The target was the iron-binding CDGSH-type zinc finger domain-containing protein from Thermaceae.

Target sequence: MRLRFREKGPYVLDLPEGTPFRWNGEERRLERAKLALCRCGRSREKPFCDGSHKEAGFLAEKGELEVQ

Starting nanobody, numbered sequentially along the chain: QVQLVESGGGLVQAGGSLRLSCAVSGRIDHSSYHGWFRQAPGKEREFVATIRGSDGRALYADSVKGRFTISRDTAKNMVFLQMNSLKIEDTALYYCAVLSLFYYYDYDDDEEYLYWGQGTQVTVSS

Backbone model:
């Protein structure tokens, strides 16, 4: 499982398209091979990124974490 | 399944106004971005305006700021683009598009938008 950190942007969790996930008890499936997660702390739709990092002037380096 | 249908395009003289409409059918998450992109002949598709579902904030490309206004009617599931002070360079095919917050990186990147309309033509004459 790979978690990417976008430069000045969100965490991005790489998962296969169609992967099931549960959000507040409701089951859904990914329509894309990723989930974008808030890193800046400013999203109004946490845990998901809503683009607020762009208005916040959020500064962060890119990177990635891989867990087996 | 989400479907988008644009309307309101047409021929208008420079300095004039048009209002584009986008009817959205199907279920979309309340936190989605609803936006407009445009593509002039021989050019790449470019961002125009979007409205963030989470807080209703309107966001604009620099080239249209102050002339265009994006708005929505959440009860009717519609998004509008009021275009004032139109210039010849605004001539383009205008697309309505929806971005789901689960998957996106940038609201002004057309590759992040999941659902697209067929486009409505806006032609500005001198």
């Amino acid at each position: 499982m790979r978690l990417r950190f976008r430069e000045k942007g969100p965490y991005v969790l790489d998962l296969p398209e169609g992967t099931p996930f549960r959000w507040n008890g409701e089951e859904r499936r990914l329509e894309r091979a990723k989930l974008a997660l808030c890193r800046c702390g400013r999203s109004r739709e946490k845990p998901f990124c809503d683009g607020s990092h762009k208005e916040a002037g959020f500064l962060a380096e890119k990177g990635e974490l891989e867990v087996q | 399944q989400v479907q988008l249908v644009e309307s309101g395009g047409g021929l208008v003289q420079a300095g004039g106004s048009l209002r584009l409409s986008c009817a959205v059918s199907g279920r979309i998450d309340h936190s989605s971005y609803h936006g407009w992109f445009r593509q002039a002949p021989g050019k790449e598709r470019e961002f125009v305006a979007t409205i963030r579902g989470s807080d209703g904030r309107a966001l604009y490309a620099d080239s249209v700021k102050g002339r265009f206004t994006i708005s929505r009617d959440t009860a009717k599931n519609m998004v509008f683009l009021q275009m004032n002070s139109l210039k010849i360079e605004d001539t383009a095919l205008y697309y309505c598009a929806v971005l789901s917050l689960f998957y996106y990186y940038d609201y002004d990147d057309d590759e992040e938008y999941l659902y697209w309309g067929q486009g409505t033509q806006v032609t500005v004459s001198s």

All structures and binding effects described here were computed, and would have to be confirmed by experiment.

## Design 1: Y105E/E112D

Both mutations lay in CDR3. The starting nanobody could not be placed reliably on the target, so Y105 and E112 had no assignable contacts. The pair was predicted to improve binding and became the current lead. E105 formed salt bridges with target R4, R6 and K34 and lay against V12, while D112 also paired with K34. An added carboxylate probably suited this basic patch, although the mutations were not tested separately.

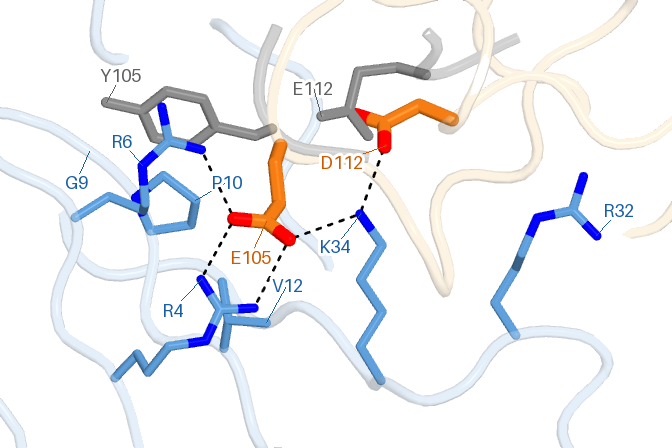
Y105E/E112D near target R4, R6, V12 and K34, with old side chains gray, new ones orange and target residues blue. Only one of the repeated predictions is pictured each time, with dashes for its possible hydrogen bonds; the text follows the consensus of the predictions, so the two can differ.

## Design 2: L101F/E105K

In CDR3, L101 rested against target E45, F48 and D50, and E105 engaged the basic patch. Predicted affinity fell sharply, and no reliable binding mode remained. Lysine would face three positive side chains, a likely source of repulsion, though the bulkier F101 may have contributed.

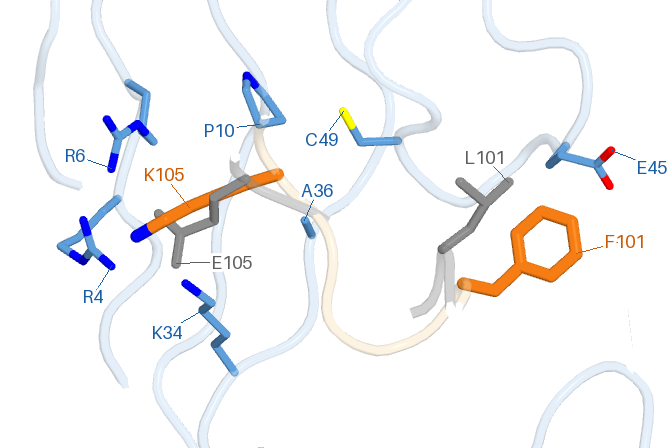
L101F/E105K near target R4, R6, K34 and E45.

## Design 3: L114F/F102L

In CDR3, L114 touched target E31, while F102 nestled among target F21, R28, L35 and F48 and made a backbone hydrogen bond with A36. This design was a poorer predicted binder, with an uncertain placement. Leucine may have filled the largely hydrophobic pocket less well than an aromatic ring.

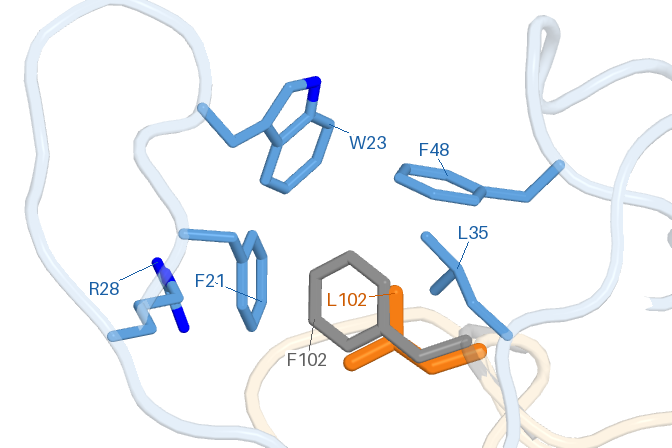
F102L among target F21, W23, R28, L35 and F48.

## Design 4: Y103W/Y104R

Y103 of CDR3 lay along target E31, R32 and K34, hydrogen bonding with E31 and K34. Its neighbor Y104 contacted target C49, G51 and H53. The mutations were expected to reduce affinity, and the complex became ill defined. Tryptophan's bulk or arginine's charge could have been responsible.

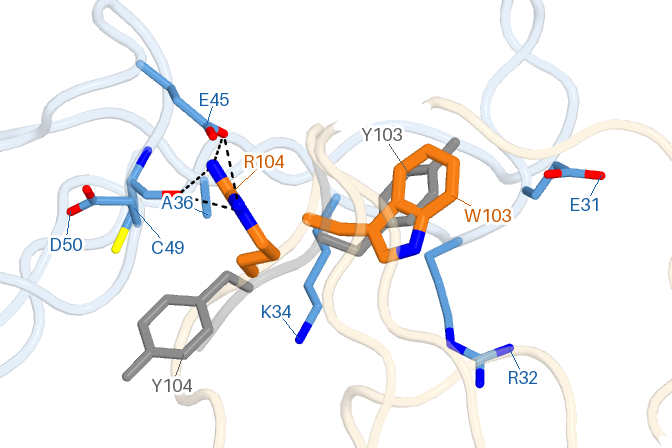
Y103W/Y104R near target E31, R32, K34 and C49.

## Design 5: Y103R/Y104F

The same tyrosines were mutated, Y103 beside target E31 and K34 and Y104 beside target C49. Predicted binding was severely impaired, leaving no dependable model of the complex. Y104F removed only a hydroxyl, so the likelier cause was Y103R, which replaced a ring with a positive charge near target R32 and K34.

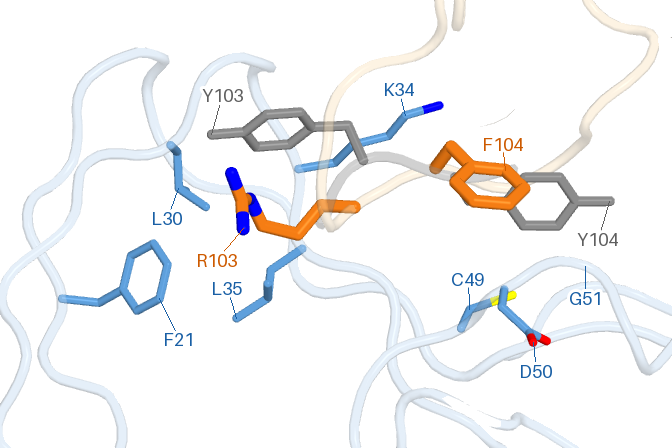
Y103R/Y104F near target K34, L35, C49 and G51.

## Design 6: S31L/S100P

Neither S31 in CDR1 nor S100 in CDR3 contacted the target consistently. This pair was expected to enhance affinity and joined the current lead. L31 reached target W23 and E45, and binder H30 also met E45. P100 made no lasting contact. Added hydrophobic contact, a stiffer CDR3 or both might explain the gain.

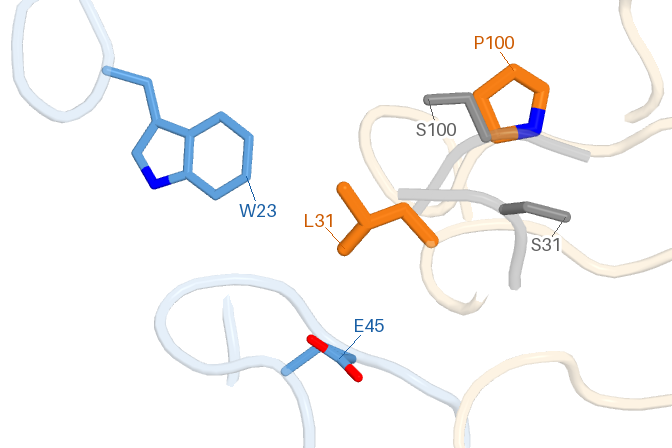
S31L/S100P with target W23 and E45.

## Design 7: F102W/D106N

Binder F102 occupied the hydrophobic pocket, and D106, also in CDR3, formed a salt bridge with target R6. Predicted affinity dropped steeply. W102 kept the same partners, but N106 only grazed target R6 and K54, and binder R52 lost its hydrogen bond to the target G51 backbone. Neutralizing D106 was the more evident explanation, though tryptophan may also have strained the pocket.

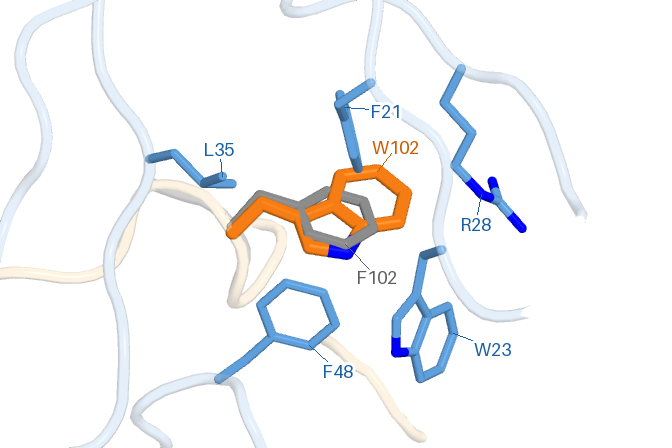
F102W among target F21, W23, R28, L35 and F48.

## Design 8: E105Y/D112E

These mutations restored the starting residues where binder E105 paired with target R4, R6 and K34, and D112 with K34. The result was a much poorer predicted binder. E112 kept its salt bridge, whereas Y105 lay against the patch and hydrogen bonded to R4 without offering a charge. CDR1 also lost some contact. The comparison suggested that the charge at 105 mattered more than side-chain length at 112.

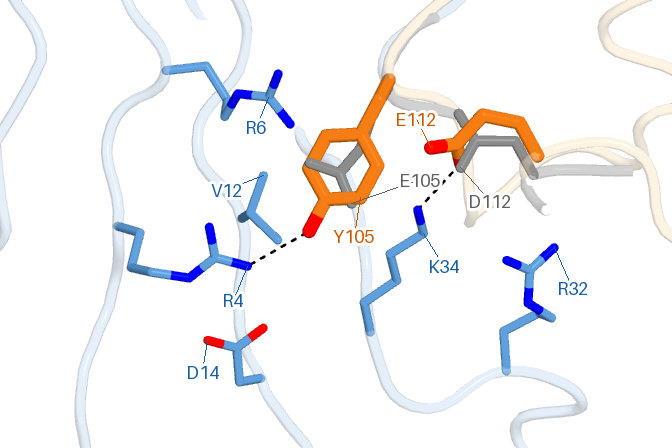
E105Y/D112E near target R4, R6, V12, R32 and K34.

## Design 9: S54P/L114V

S54 in CDR2 touched target E45 and hydrogen bonded to D50, while binder L114 leaned on target E31 and R32. The pair was predicted to be harmful, despite a few new CDR3 contacts. V114 retained both partners, but P54 kept only E45. Proline cannot donate a hydrogen bond, so losing the link to D50 was a plausible cause.

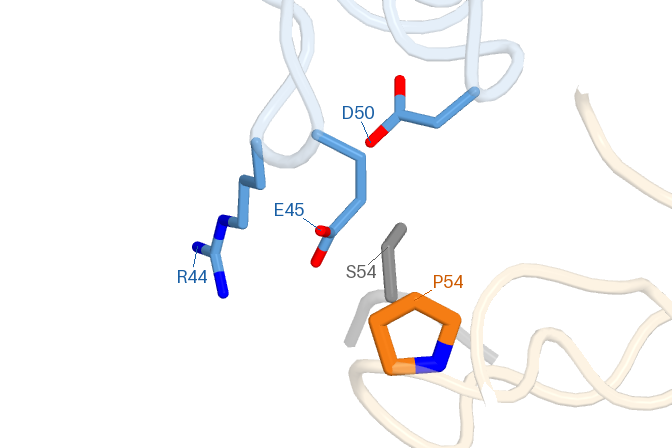
S54P near target R44, E45 and D50.

## Design 10: L31I/L114S

Binder L31 contacted target W23 and E45, and binder L114 lay over target E31 and R32. Predicted affinity fell. I31 no longer held contact with the target, and S114 exchanged the leucine's packing for a hydrogen bond to R32. Reduced nonpolar contact at either site could have accounted for the decline.

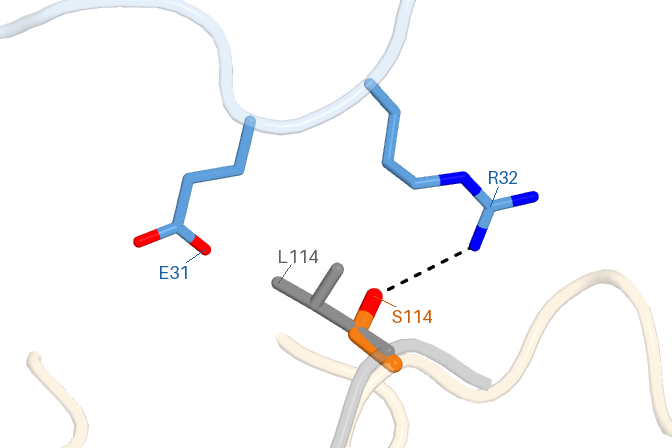
L114S beside target E31 and R32.

## Design 11: E105D/D106W

Binder E105 and D106 both formed salt bridges with target R6, and E105 also reached R4 and K34. The mutations were expected to reduce affinity greatly, and the nanobody's position became uncertain. The shorter aspartate may not have spanned the patch, while tryptophan removed a charge and added bulk.

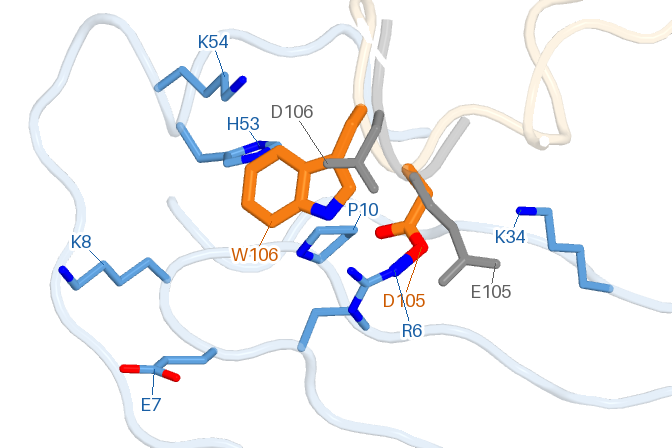
E105D/D106W near target R6, P10, K34 and K54.

## Design 12: Y103F/E105Q

Binder Y103 hydrogen bonded to the target E31 backbone, and E105 held its three basic partners. This design was a far poorer predicted binder, without a well-defined complex. Both mutations nearly preserved shape, suggesting that the tyrosine hydroxyl, the glutamate charge or both were important.

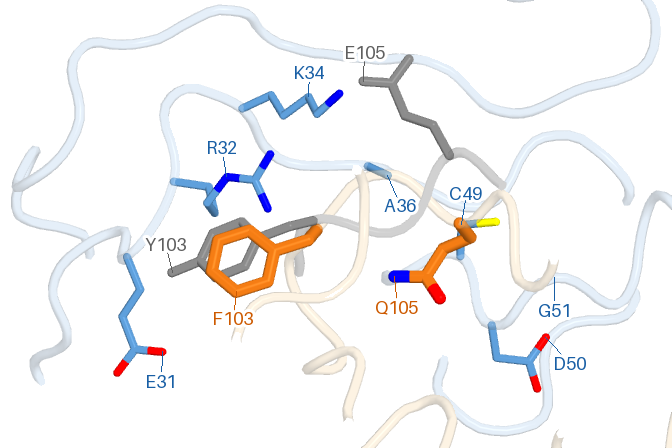
Y103F/E105Q near target E31, R32, K34 and A36.

## Design 13: H30Y/D106P

H30 in CDR1 touched target E45, and binder D106 paired with target R6. The mutations were predicted to impair binding severely, and no convincing arrangement emerged. Proline removed the carboxylate and may have distorted CDR3, although an effect of Y30 could not be excluded.

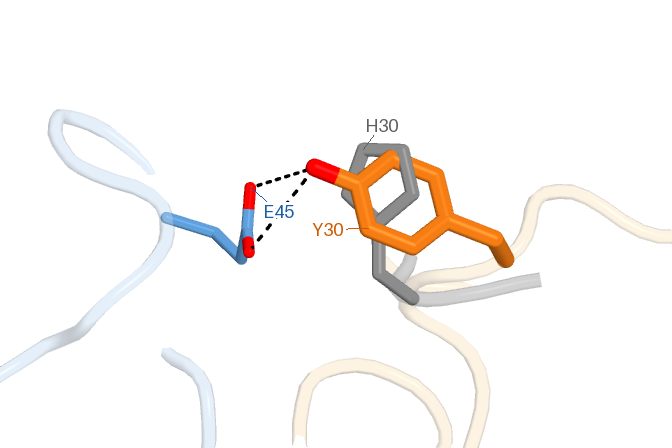
H30Y beside target E45.

## Design 14: I28T/Y104V

I28 in CDR1 had no consistent partner, while binder Y104 lay against target C49, G51 and H53. Predicted affinity rose, and both mutations entered the current lead. V104 contacted target C49 and D50, while T28 made no stable contact. CDR1 rearranged: L31 lost its contacts, H30 moved from target E45 to W23, and D29 paired with target R28, though binder R27 also approached that arginine. The smaller valine or the shifted loop may have allowed a better fit.

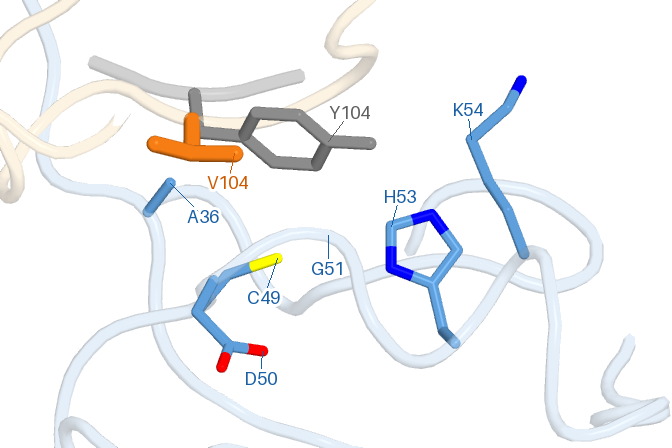
Y104V near target C49, D50, G51 and H53.

## Design 15: L101P/V104Y

Binder L101 now contacted target W23, E45 and F48, and V104 sat against target C49 and D50. The pair was predicted to be very harmful. P101 only skimmed the surface, and although Y104 regained target G51 and H53, binder R52, E105 and Y107 each lost a hydrogen bond. Earlier leads had accommodated Y104, so proline's poorer packing and constrained backbone probably caused much of the loss.

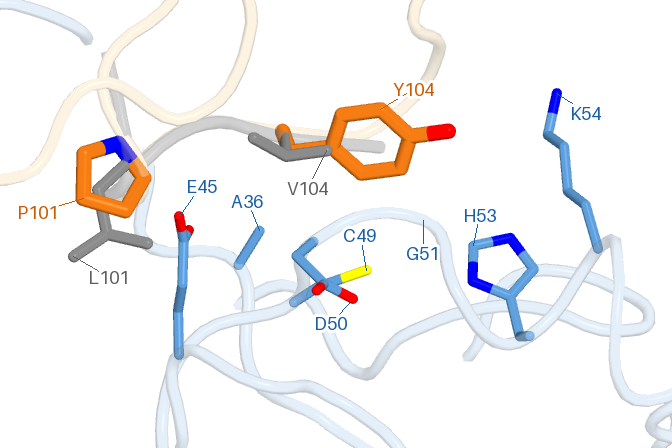
L101P/V104Y near target E45, C49, D50, G51 and H53.

## Design 16: L101W/Y115K

Binder L101 rested on target W23, E45 and F48, and Y115, at the end of CDR3, hydrogen bonded to target E31. The mutations were predicted to be harmless but brought no clear gain, and were not kept. W101 lost F48 but hydrogen bonded to E45, as did binder S32, while K115 hardly reached E31. Gains and losses may have offset each other.

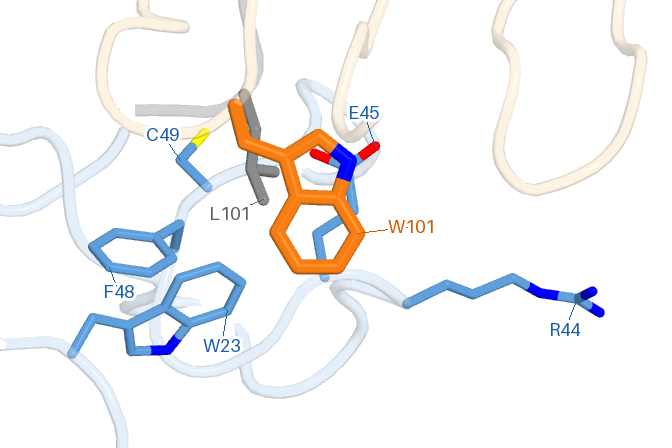
L101W near target W23, E45 and F48.

## Design 17: E105Y/D112E

The reversion was repeated in the current lead, where binder E105 paired with target R6 and K34, and D112 with K34. Predicted affinity again fell sharply. E112 kept its salt bridge, but Y105 retained only a hydrogen bond to R6 and contact with R6 and P10. Binder D108 also lost its salt bridge to target K54. This again pointed to the value of glutamate at 105.

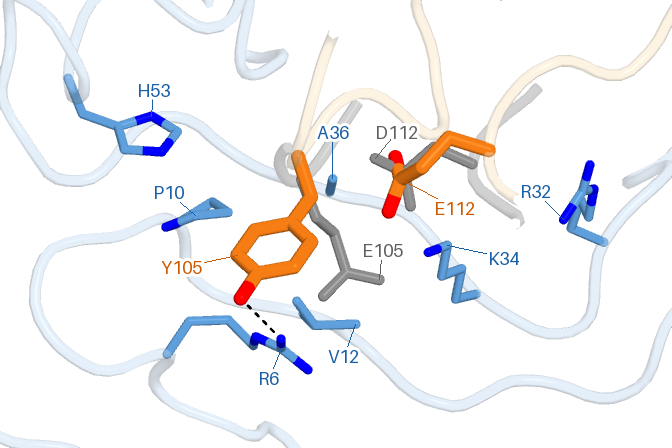
E105Y/D112E near target R6, P10, R32 and K34.

## Final design and target preferences

Design 14 was the best overall, carrying I28T/S31L/S100P/Y104V/Y105E/E112D. It was a far better predicted binder than the starting nanobody, with a moderately confident interface.

Final sequence: QVQLVESGGGLVQAGGSLRLSCAVSGRTDHLSYHGWFRQAPGKEREFVATIRGSDGRALYADSVKGRFTISRDTAKNMVFLQMNSLKIEDTALYYCAVLPLFYVEDYDDDEDYLYWGQGTQVTVSS

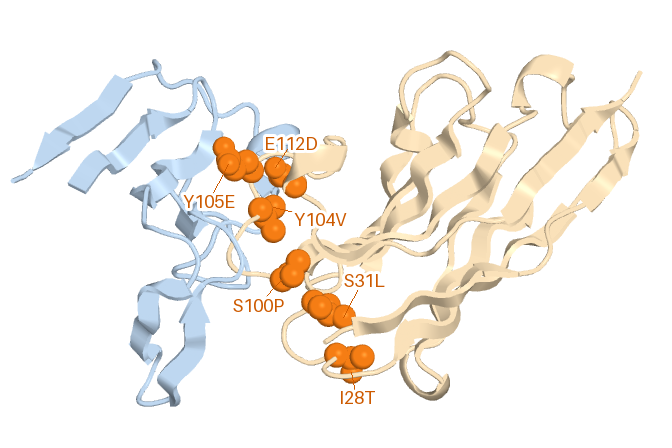
The final complex, with the target pale blue, the binder pale orange and side chains that differ from the start shown as orange spheres.

The predictions favored an acidic CDR3 facing target R6, K34 and K54, with glutamate at binder position 105 and aspartate at 106, supported by D108 and D112. Just before these, they favored leucine or possibly tryptophan at 101, phenylalanine at 102 among target F21, W23 and F48, a hydrogen-bonding tyrosine at 103 and a compact valine at 104. At the edges, the preferred designs kept binder S54 as a hydrogen-bond donor to target D50 and binder L114 against target E31 and R32.

The predictions argued against neutralizing, reversing or shortening E105, removing the charge of D106, replacing F102 or Y103, and placing proline at 54, 101 or 106. Because every design changed two residues, these preferences for individual positions remained inferences.